# Substitutions in a nanobody directed at ribosomal protein L22e

Target, ribosomal protein L22e from Pucciniales: MTSKAAVSHKFFVDFKKPASDGVFDGPAFEKFLHDRIKVDGRAGQLGDKIKIQSEGVHKLSVSSTIPFSKRYLKYLTKKFLKKHQIRNYIRVIASSKNTYELRYFLVDEPDAEEEDDA

Starting binder, a nanobody of 115 residues: QVQLQESGGGLVQAGGSLRLSCAASGSISDSRLWTWYRQAPGKQREWVATMFPTGSINYASSVEGRFTLSRDNAKNTVYLQMNSLKPEDTAVYYCNLLQGRTRYWGQGTQVTVSS

The starting site spanned three stretches of the target. Target Asp21, in a helix, and loop residues Gly22 and Val23 met the binder's framework, CDR2 and Leu33 of CDR1. Target Gln85 lay against CDR2, with the helical Ile86 and Tyr89 beside CDR1. CDR3 reached target Asp21, Tyr89, the strand residue Tyr104 and the loop from Phe105 to Val107.

All structures and effects on binding were computed, and none was measured. Each trial was compared with the parent sequence, meaning the best design up to that point. Residues belong to the binder unless marked as the target's, and numbering runs sequentially along each chain instead of following an antibody scheme.

## Trial 1. P53M

Carrying P53M, the binder was predicted to bind more weakly than the parent sequence, which was retained. Pro53 in CDR2 had packed against target Gln85, whereas the methionine variant could not be placed reliably. Proline restricts the backbone, so its removal may have loosened the loop.

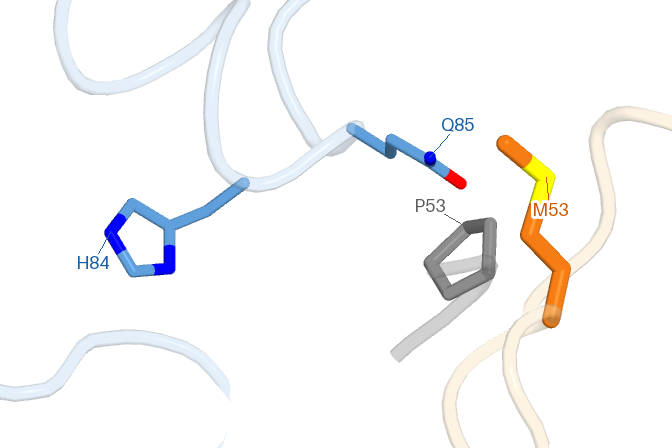
P53M near target His84 and Gln85, with the old side chain gray, the new one orange and target residues blue. The close-ups each come from a single predicted structure, whose polar contacts are dashed; a bond that most other predictions lack is treated as absent in the text.

## Trial 2. R32A

The computed consequence of R32A for complex formation was a gain, and the variant became the parent sequence. Arg32 in CDR1 had made a backbone hydrogen bond to target Tyr89, which alanine only grazed. The contacts did not explain the improvement, although the long, charged side chain was evidently dispensable.

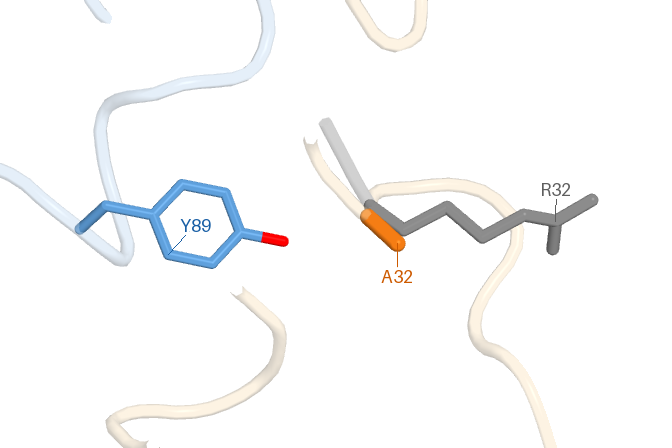
R32A beside target Tyr89.

## Trial 3. L98R and R103F

The variant with L98R and R103F showed a predicted loss in affinity and was discarded. In CDR3, Arg98 preserved leucine's packing on target Tyr89 and Tyr104 and added a backbone hydrogen bond to the former. Phe103 made no lasting contact, forfeiting arginine's salt bridge to target Asp21 and its hydrogen bond and packing with target Tyr104. Arg101 meanwhile left target Leu106 and paired with target Asp111. The lost polar contacts were a plausible cause, but neither substitution was tested alone.

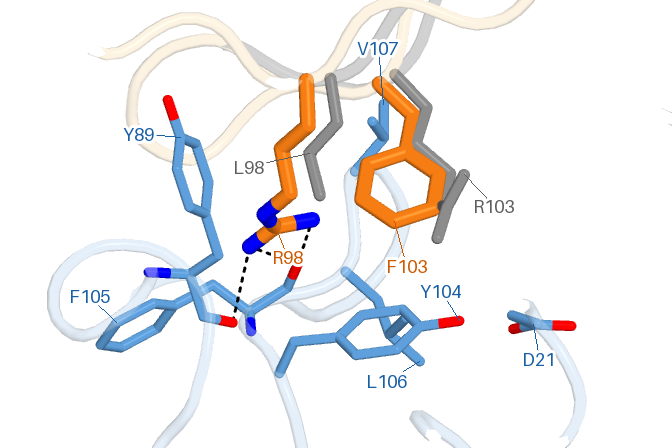
L98R and R103F with target Asp21, Tyr89 and Tyr104 to Val107.

## Trial 4. R101S

Versus the parent sequence, R101S was predicted to bind far worse and was not kept. Arg101 in CDR3 had lain along target Phe105, Leu106 and Val107, sharing a main-chain hydrogen bond with the valine. Serine left no dependable model of the complex. It can offer the same backbone groups, so the long side chain was probably needed to hold them in place.

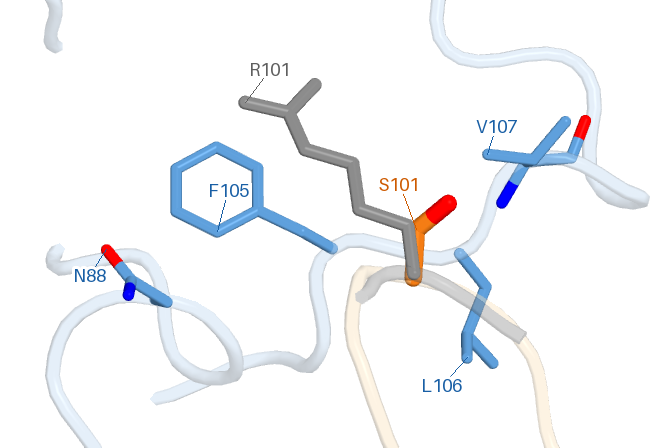
R101S, overlaid on the parent pose, with target Asn88 and Phe105 to Val107.

## Trial 5. D30Q and L33M

The pair D30Q and L33M was classified by the prediction as strongly affinity-reducing and was dropped. In CDR1, Asp30 had made no stable contact, while Leu33 had packed among target Val23, Ile86 and Tyr89. The variant's position was uncertain. Flexible methionine may have fitted this hydrophobic patch less well, though an effect of Gln30 could not be excluded.

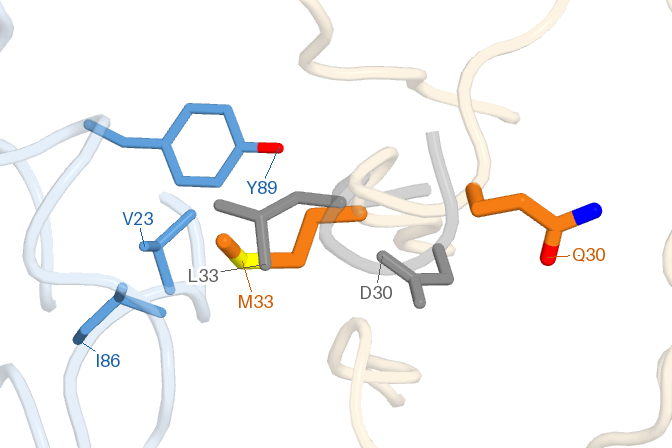
L33M and D30Q with target Val23, Ile86 and Tyr89.

## Trial 6. N58T and L98I

For N58T with L98I, the computed verdict was roughly neutral, and the parent sequence stood. Thr58 in CDR2 hydrogen-bonded to the backbone of target Gly22, which asparagine had only brushed. Ile98 kept target Tyr104 but lost Tyr89, and Arg103 exchanged target Asp21 and Tyr104 for Leu106. Gains and losses may have cancelled.

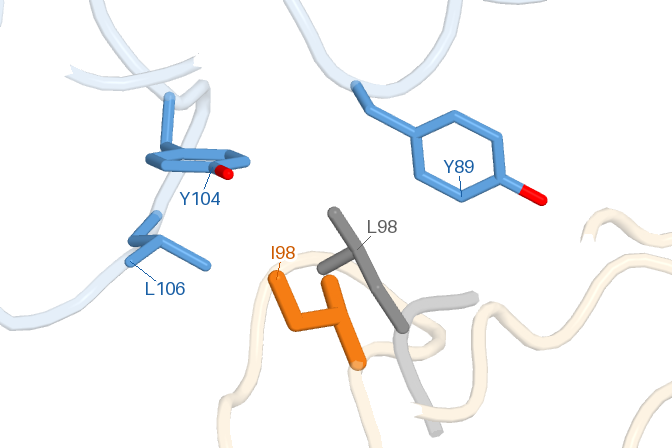
L98I with target Tyr89, Tyr104 and Leu106.

## Trial 7. S31L and T102R

Carrying S31L and T102R, the binder was expected to bind more strongly, and both were carried forward. Leu31 in CDR1 kept the backbone hydrogen bond to target Tyr89 but lost the one from serine's hydroxyl. Thr102 in CDR3 had lacked a steady partner, whereas Arg102 packed on target Val107 and formed a salt bridge with target Asp108. Arg101 lost target Leu106. A positive charge suits this acidic end of the target, making Arg102 the likelier contributor, although its effect was not isolated.

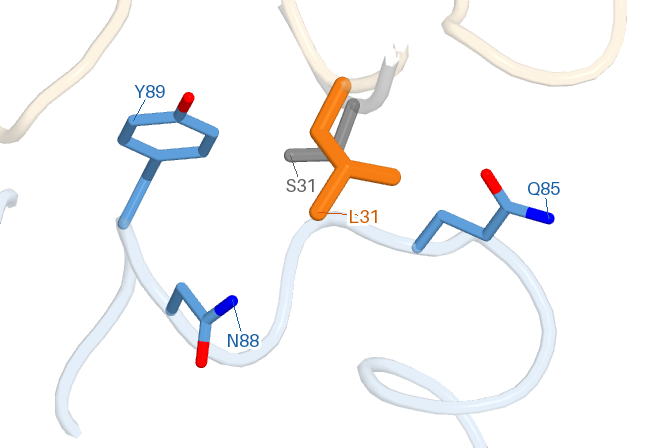
S31L with target Gln85, Asn88 and Tyr89.

## Trial 8. L33H and P53E

Together, L33H and P53E brought a large predicted loss in complex formation and were rejected. Leu33 had packed on target Val23, and Pro53 had lightly touched target Gln85. No trustworthy arrangement emerged for the variant. Placing polar histidine at a hydrophobic contact or removing the proline's constraint could each have been responsible.

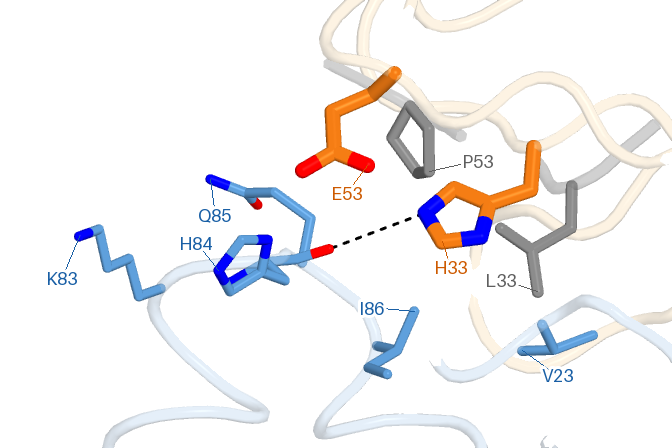
L33H and P53E with target Val23 and Lys83 to Ile86.

## Trial 9. P53L and R103S

The variant with P53L and R103S showed a large computed loss in affinity, leaving the parent sequence unchanged. Its placement was unresolved. Besides removing the proline near target Gln85, it lacked the arginine that had paired with target Asp21 and packed on target Tyr104. Short, neutral serine could hardly replace those contacts, but the two effects were inseparable.

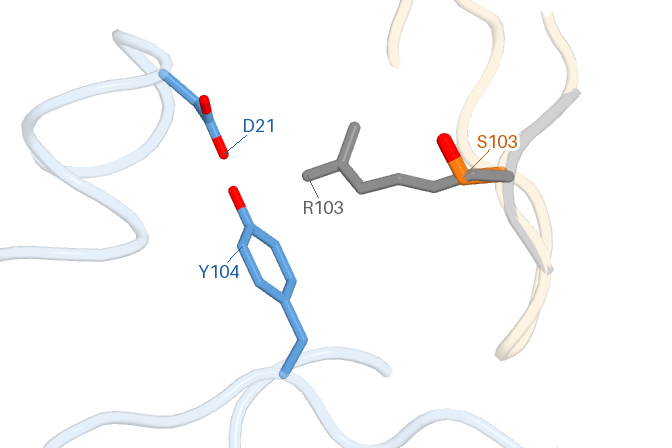
R103S, superimposed on the parent pose, with target Asp21 and Tyr104.

## Trial 10. T54H

Versus the parent sequence, T54H was predicted to bind about equally well and was not adopted. Histidine packed against target Gln85, which threonine had only skimmed. This CDR2 position apparently had room for a ring but gained little from the extra contact.

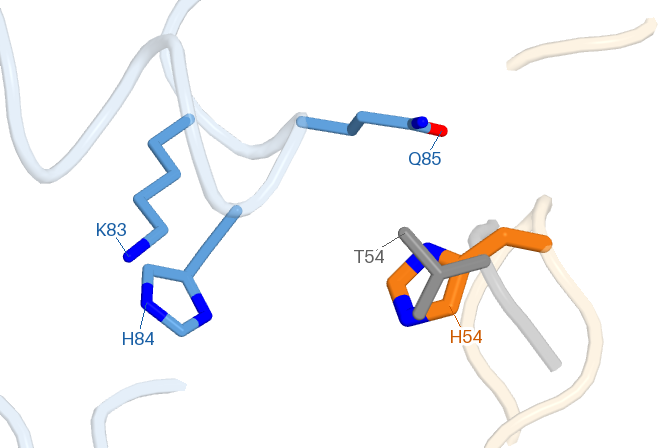
T54H with target Lys83, His84 and Gln85.

## Trial 11. T50H and L98M

The pair T50H and L98M was computed to be strongly affinity-reducing and was set aside. Thr50 in CDR2 had hydrogen-bonded to the backbone of target Asp21, and Leu98 had packed on target Tyr89 and Tyr104. The variant had no well-defined binding position. A ring may have crowded the target's backbone at position 50, though methionine may also have contributed.

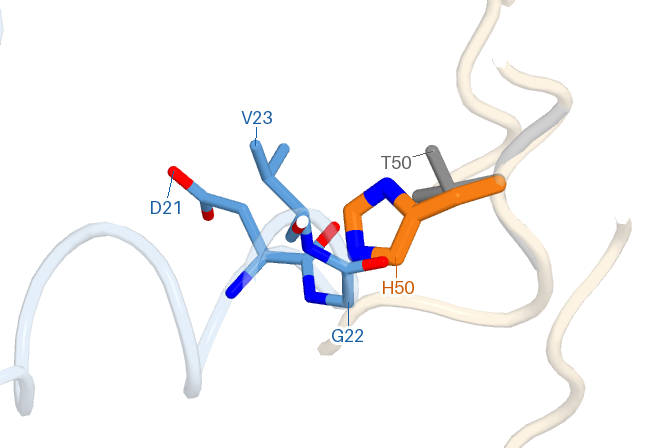
T50H, laid onto the parent pose, with target Asp21, Gly22 and Val23.

## Trial 12. T50Y

For T50Y, the predicted verdict was a large loss, so threonine stayed. The complex could not be modelled with confidence, and here position 50 alone was responsible. Tyrosine has a hydroxyl too, but carries it much farther out. In agreement with the histidine variant, this suggested that only a small side chain fitted so near the backbone of target Asp21.

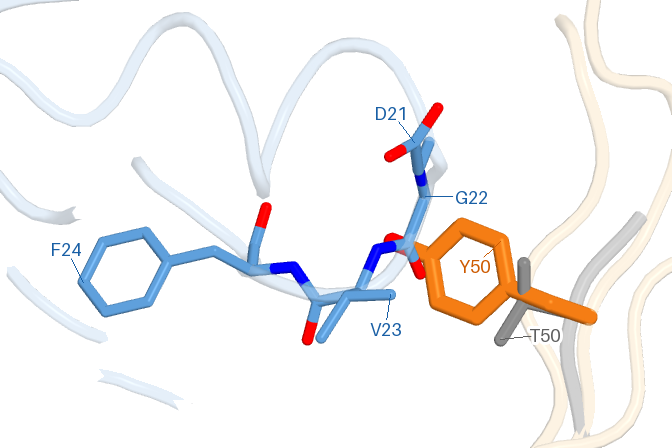
T50Y, overlaid on the parent pose, with target Asp21 to Phe24.

## Trial 13. P53T and R102L

Carrying P53T and R102L, the binder was predicted to be far weaker and was discarded. Thr53 made only glancing contact with target Gln85 and Tyr89. Leu102 merely brushed target Leu106, losing arginine's packing on target Val107 and salt bridge to Asp108. Arg101 regained target Leu106 but lost its main-chain bond to Val107, and Leu98 left target Tyr89. CDR3 seemed to have loosened, although removing proline may have cost as much.

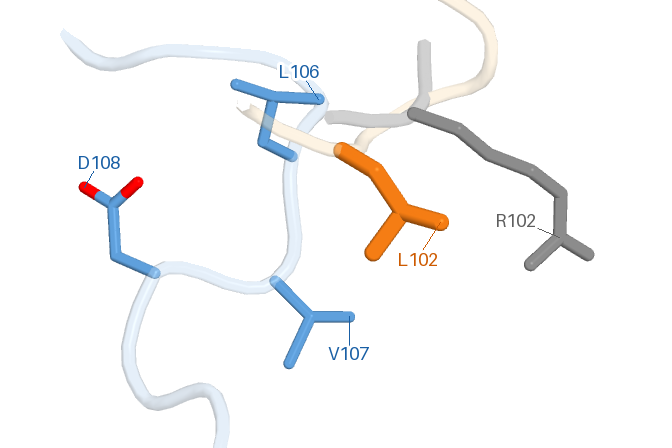
R102L with target Leu106, Val107 and Asp108.

## Trial 14. G100R and R103Y

The modelled consequence of G100R with R103Y was a large loss in binding, and neither was kept. No reliable complex was obtained. Gly100 had made no steady contact, but glycine permits turns that other residues strain to adopt. Tyrosine, being neutral, could not reproduce Arg103's salt bridge to target Asp21. Either change might have disturbed CDR3.

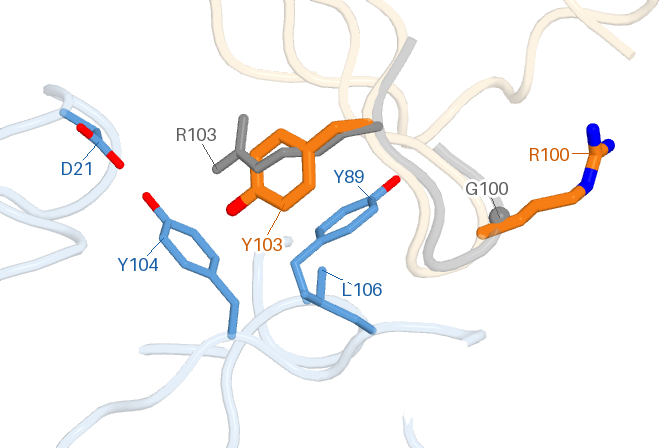
R103Y and G100R with target Asp21, Tyr89, Tyr104 and Leu106.

## Trial 15. R101M

Variant R101M showed a predicted loss in affinity, so arginine remained. Methionine preserved the packing on target Phe105 and Val107 and the main-chain hydrogen bond, and added target Leu106. These contacts did not account for the loss. Taken with the serine variant, the result suggested that length maintained the pose, while positive charge added attraction to the nearby acidic residues of the target.

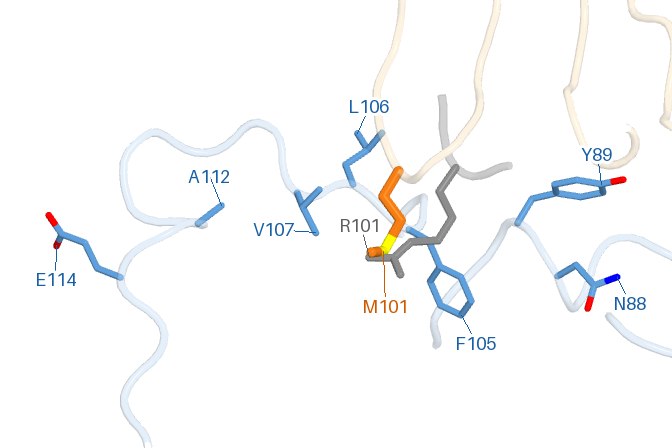
R101M with target Asn88, Tyr89, Phe105 to Val107, Ala112 and Glu114.

## Trial 16. F52Y

Versus the parent sequence, F52Y was predicted to bind better, and it became the new parent. Phe52 in CDR2 had packed on target Val23 and Ile86. Tyrosine kept the valine contact and hydrogen-bonded to the backbone of target Gly22.

Neighbouring backbone bonds rearranged: Tyr37 replaced Trp47 and Thr50 at target Asp21, and Thr50 replaced Asn58 at target Gly22. Thr54 also gained packing on target His84. The added hydroxyl probably suited a loop that offered both a hydrophobic side chain and accessible backbone groups.

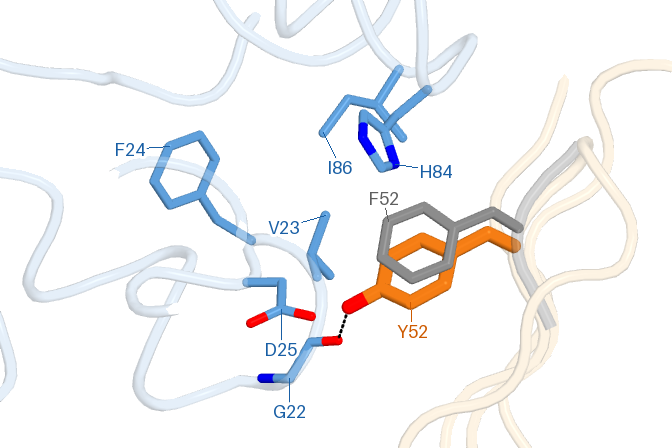
F52Y with target Gly22 to Asp25, His84 and Ile86.

## Trial 17. L33I and G100D

The pair L33I and G100D was predicted to be affinity-reducing and was dropped. Ile33 packed on target Ile86 and Tyr89 instead of Val23. Asp100 made a backbone hydrogen bond to target Tyr89, which glycine had only grazed, while Leu98 lost its own. Tyr52 shifted its bonding from target Gly22 to the backbone of Val23 and Asp25, and Thr54 left target His84. Altered branching or negative charge near the target's acidic tail might explain the loss.

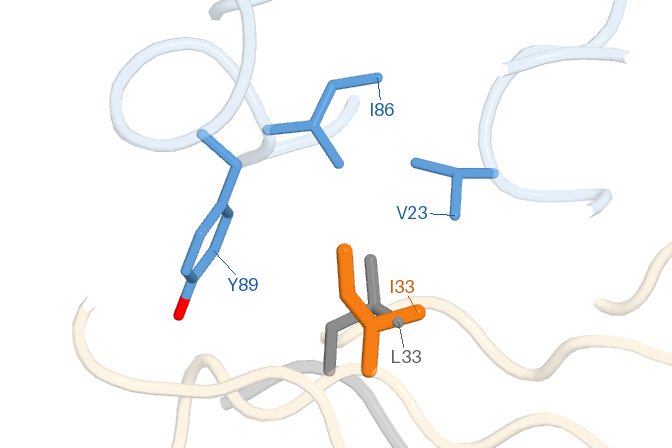
L33I with target Val23, Ile86 and Tyr89.

## Trial 18. L31F

For L31F, the computed verdict was essentially neutral, and leucine was retained. Both residues packed on target Gln85 and made a backbone hydrogen bond to target Tyr89. That bond had also been present with serine, so it appeared to depend little on the side chain.

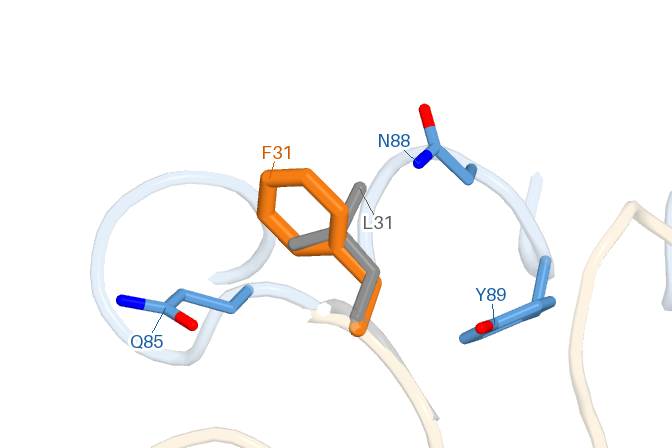
L31F with target Gln85, Asn88 and Tyr89.

## Trial 19. S56D and Q99N

Carrying S56D and Q99N, the binder was predicted to be stronger, and both were adopted. Asp56 in CDR2 just reached target His84, where serine had made no steady contact. Asn99 in CDR3, like glutamine, only brushed target Tyr89. Tyr52 gained a hydrogen bond to the backbone of target Val23 and packing on Ile86, while Arg101 lost target Leu106. The benefit was perhaps indirect and could not be assigned to either substitution.

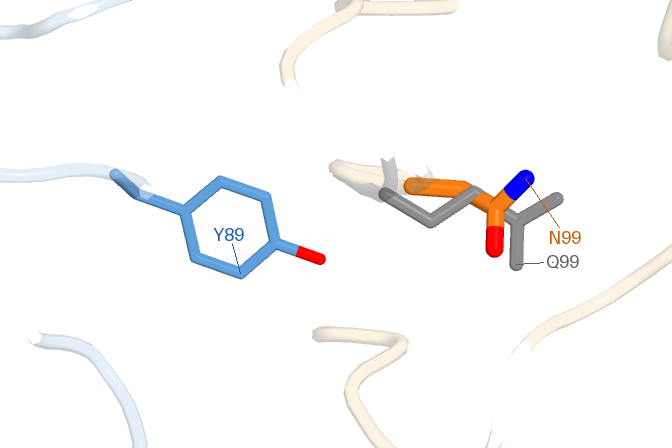
Q99N beside target Tyr89.

## The resulting design

The best design overall: QVQLQESGGGLVQAGGSLRLSCAASGSISDLALWTWYRQAPGKQREWVATMYPTGDINYASSVEGRFTLSRDNAKNTVYLQMNSLKPEDTAVYYCNLLNGRRRYWGQGTQVTVSS

It combined S31L, R32A, F52Y, S56D, Q99N and T102R. Its interface was modelled confidently, and its predicted binding was far better than that of the starting binder.

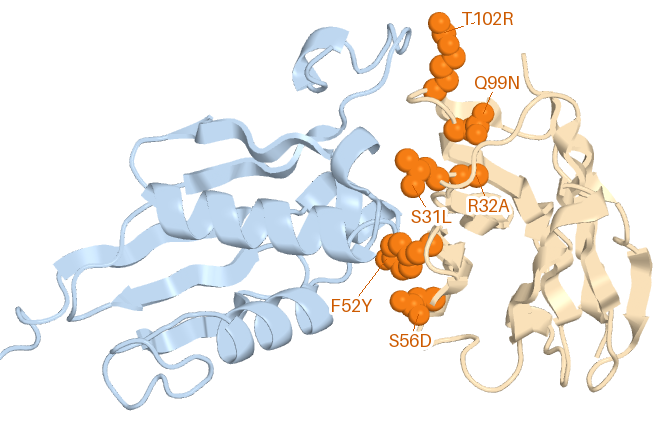
The whole complex, with the target pale blue, the binder pale orange and the substituted side chains as orange spheres.

## What the predictions favored

Along target Asp21 to Asp25, the predictions favored close packing combined with hydrogen bonding. Tyr37 and Trp47 covered target Asp21, small Thr50 bonded to the backbone of target Gly22, and Asn58 reached target Asp25. Tyr52 supplied both a ring and a hydroxyl at target Val23, with Leu33 packing alongside.

Around target His84 to Tyr89, they favored keeping Pro53, together with Leu31 and Leu98, whose backbones bonded to target Tyr89. Position 32 did better with alanine than arginine, while larger side chains at 31 and 54 added nothing evident.

Along target Phe105 to Glu109, they favored long, positive side chains. Arg101 lay against target Phe105 and Val107, Arg102 paired with target Asp108, and Arg103, earlier paired with target Asp21, ended on target Leu106 and Glu109.

The clearest changes to avoid were a bulky ring at position 50 and replacement of Pro53 or Arg101. Replacing Leu33, Gly100, Arg102 or Arg103 also accompanied predicted losses, but only in paired substitutions, so those warnings were less certain.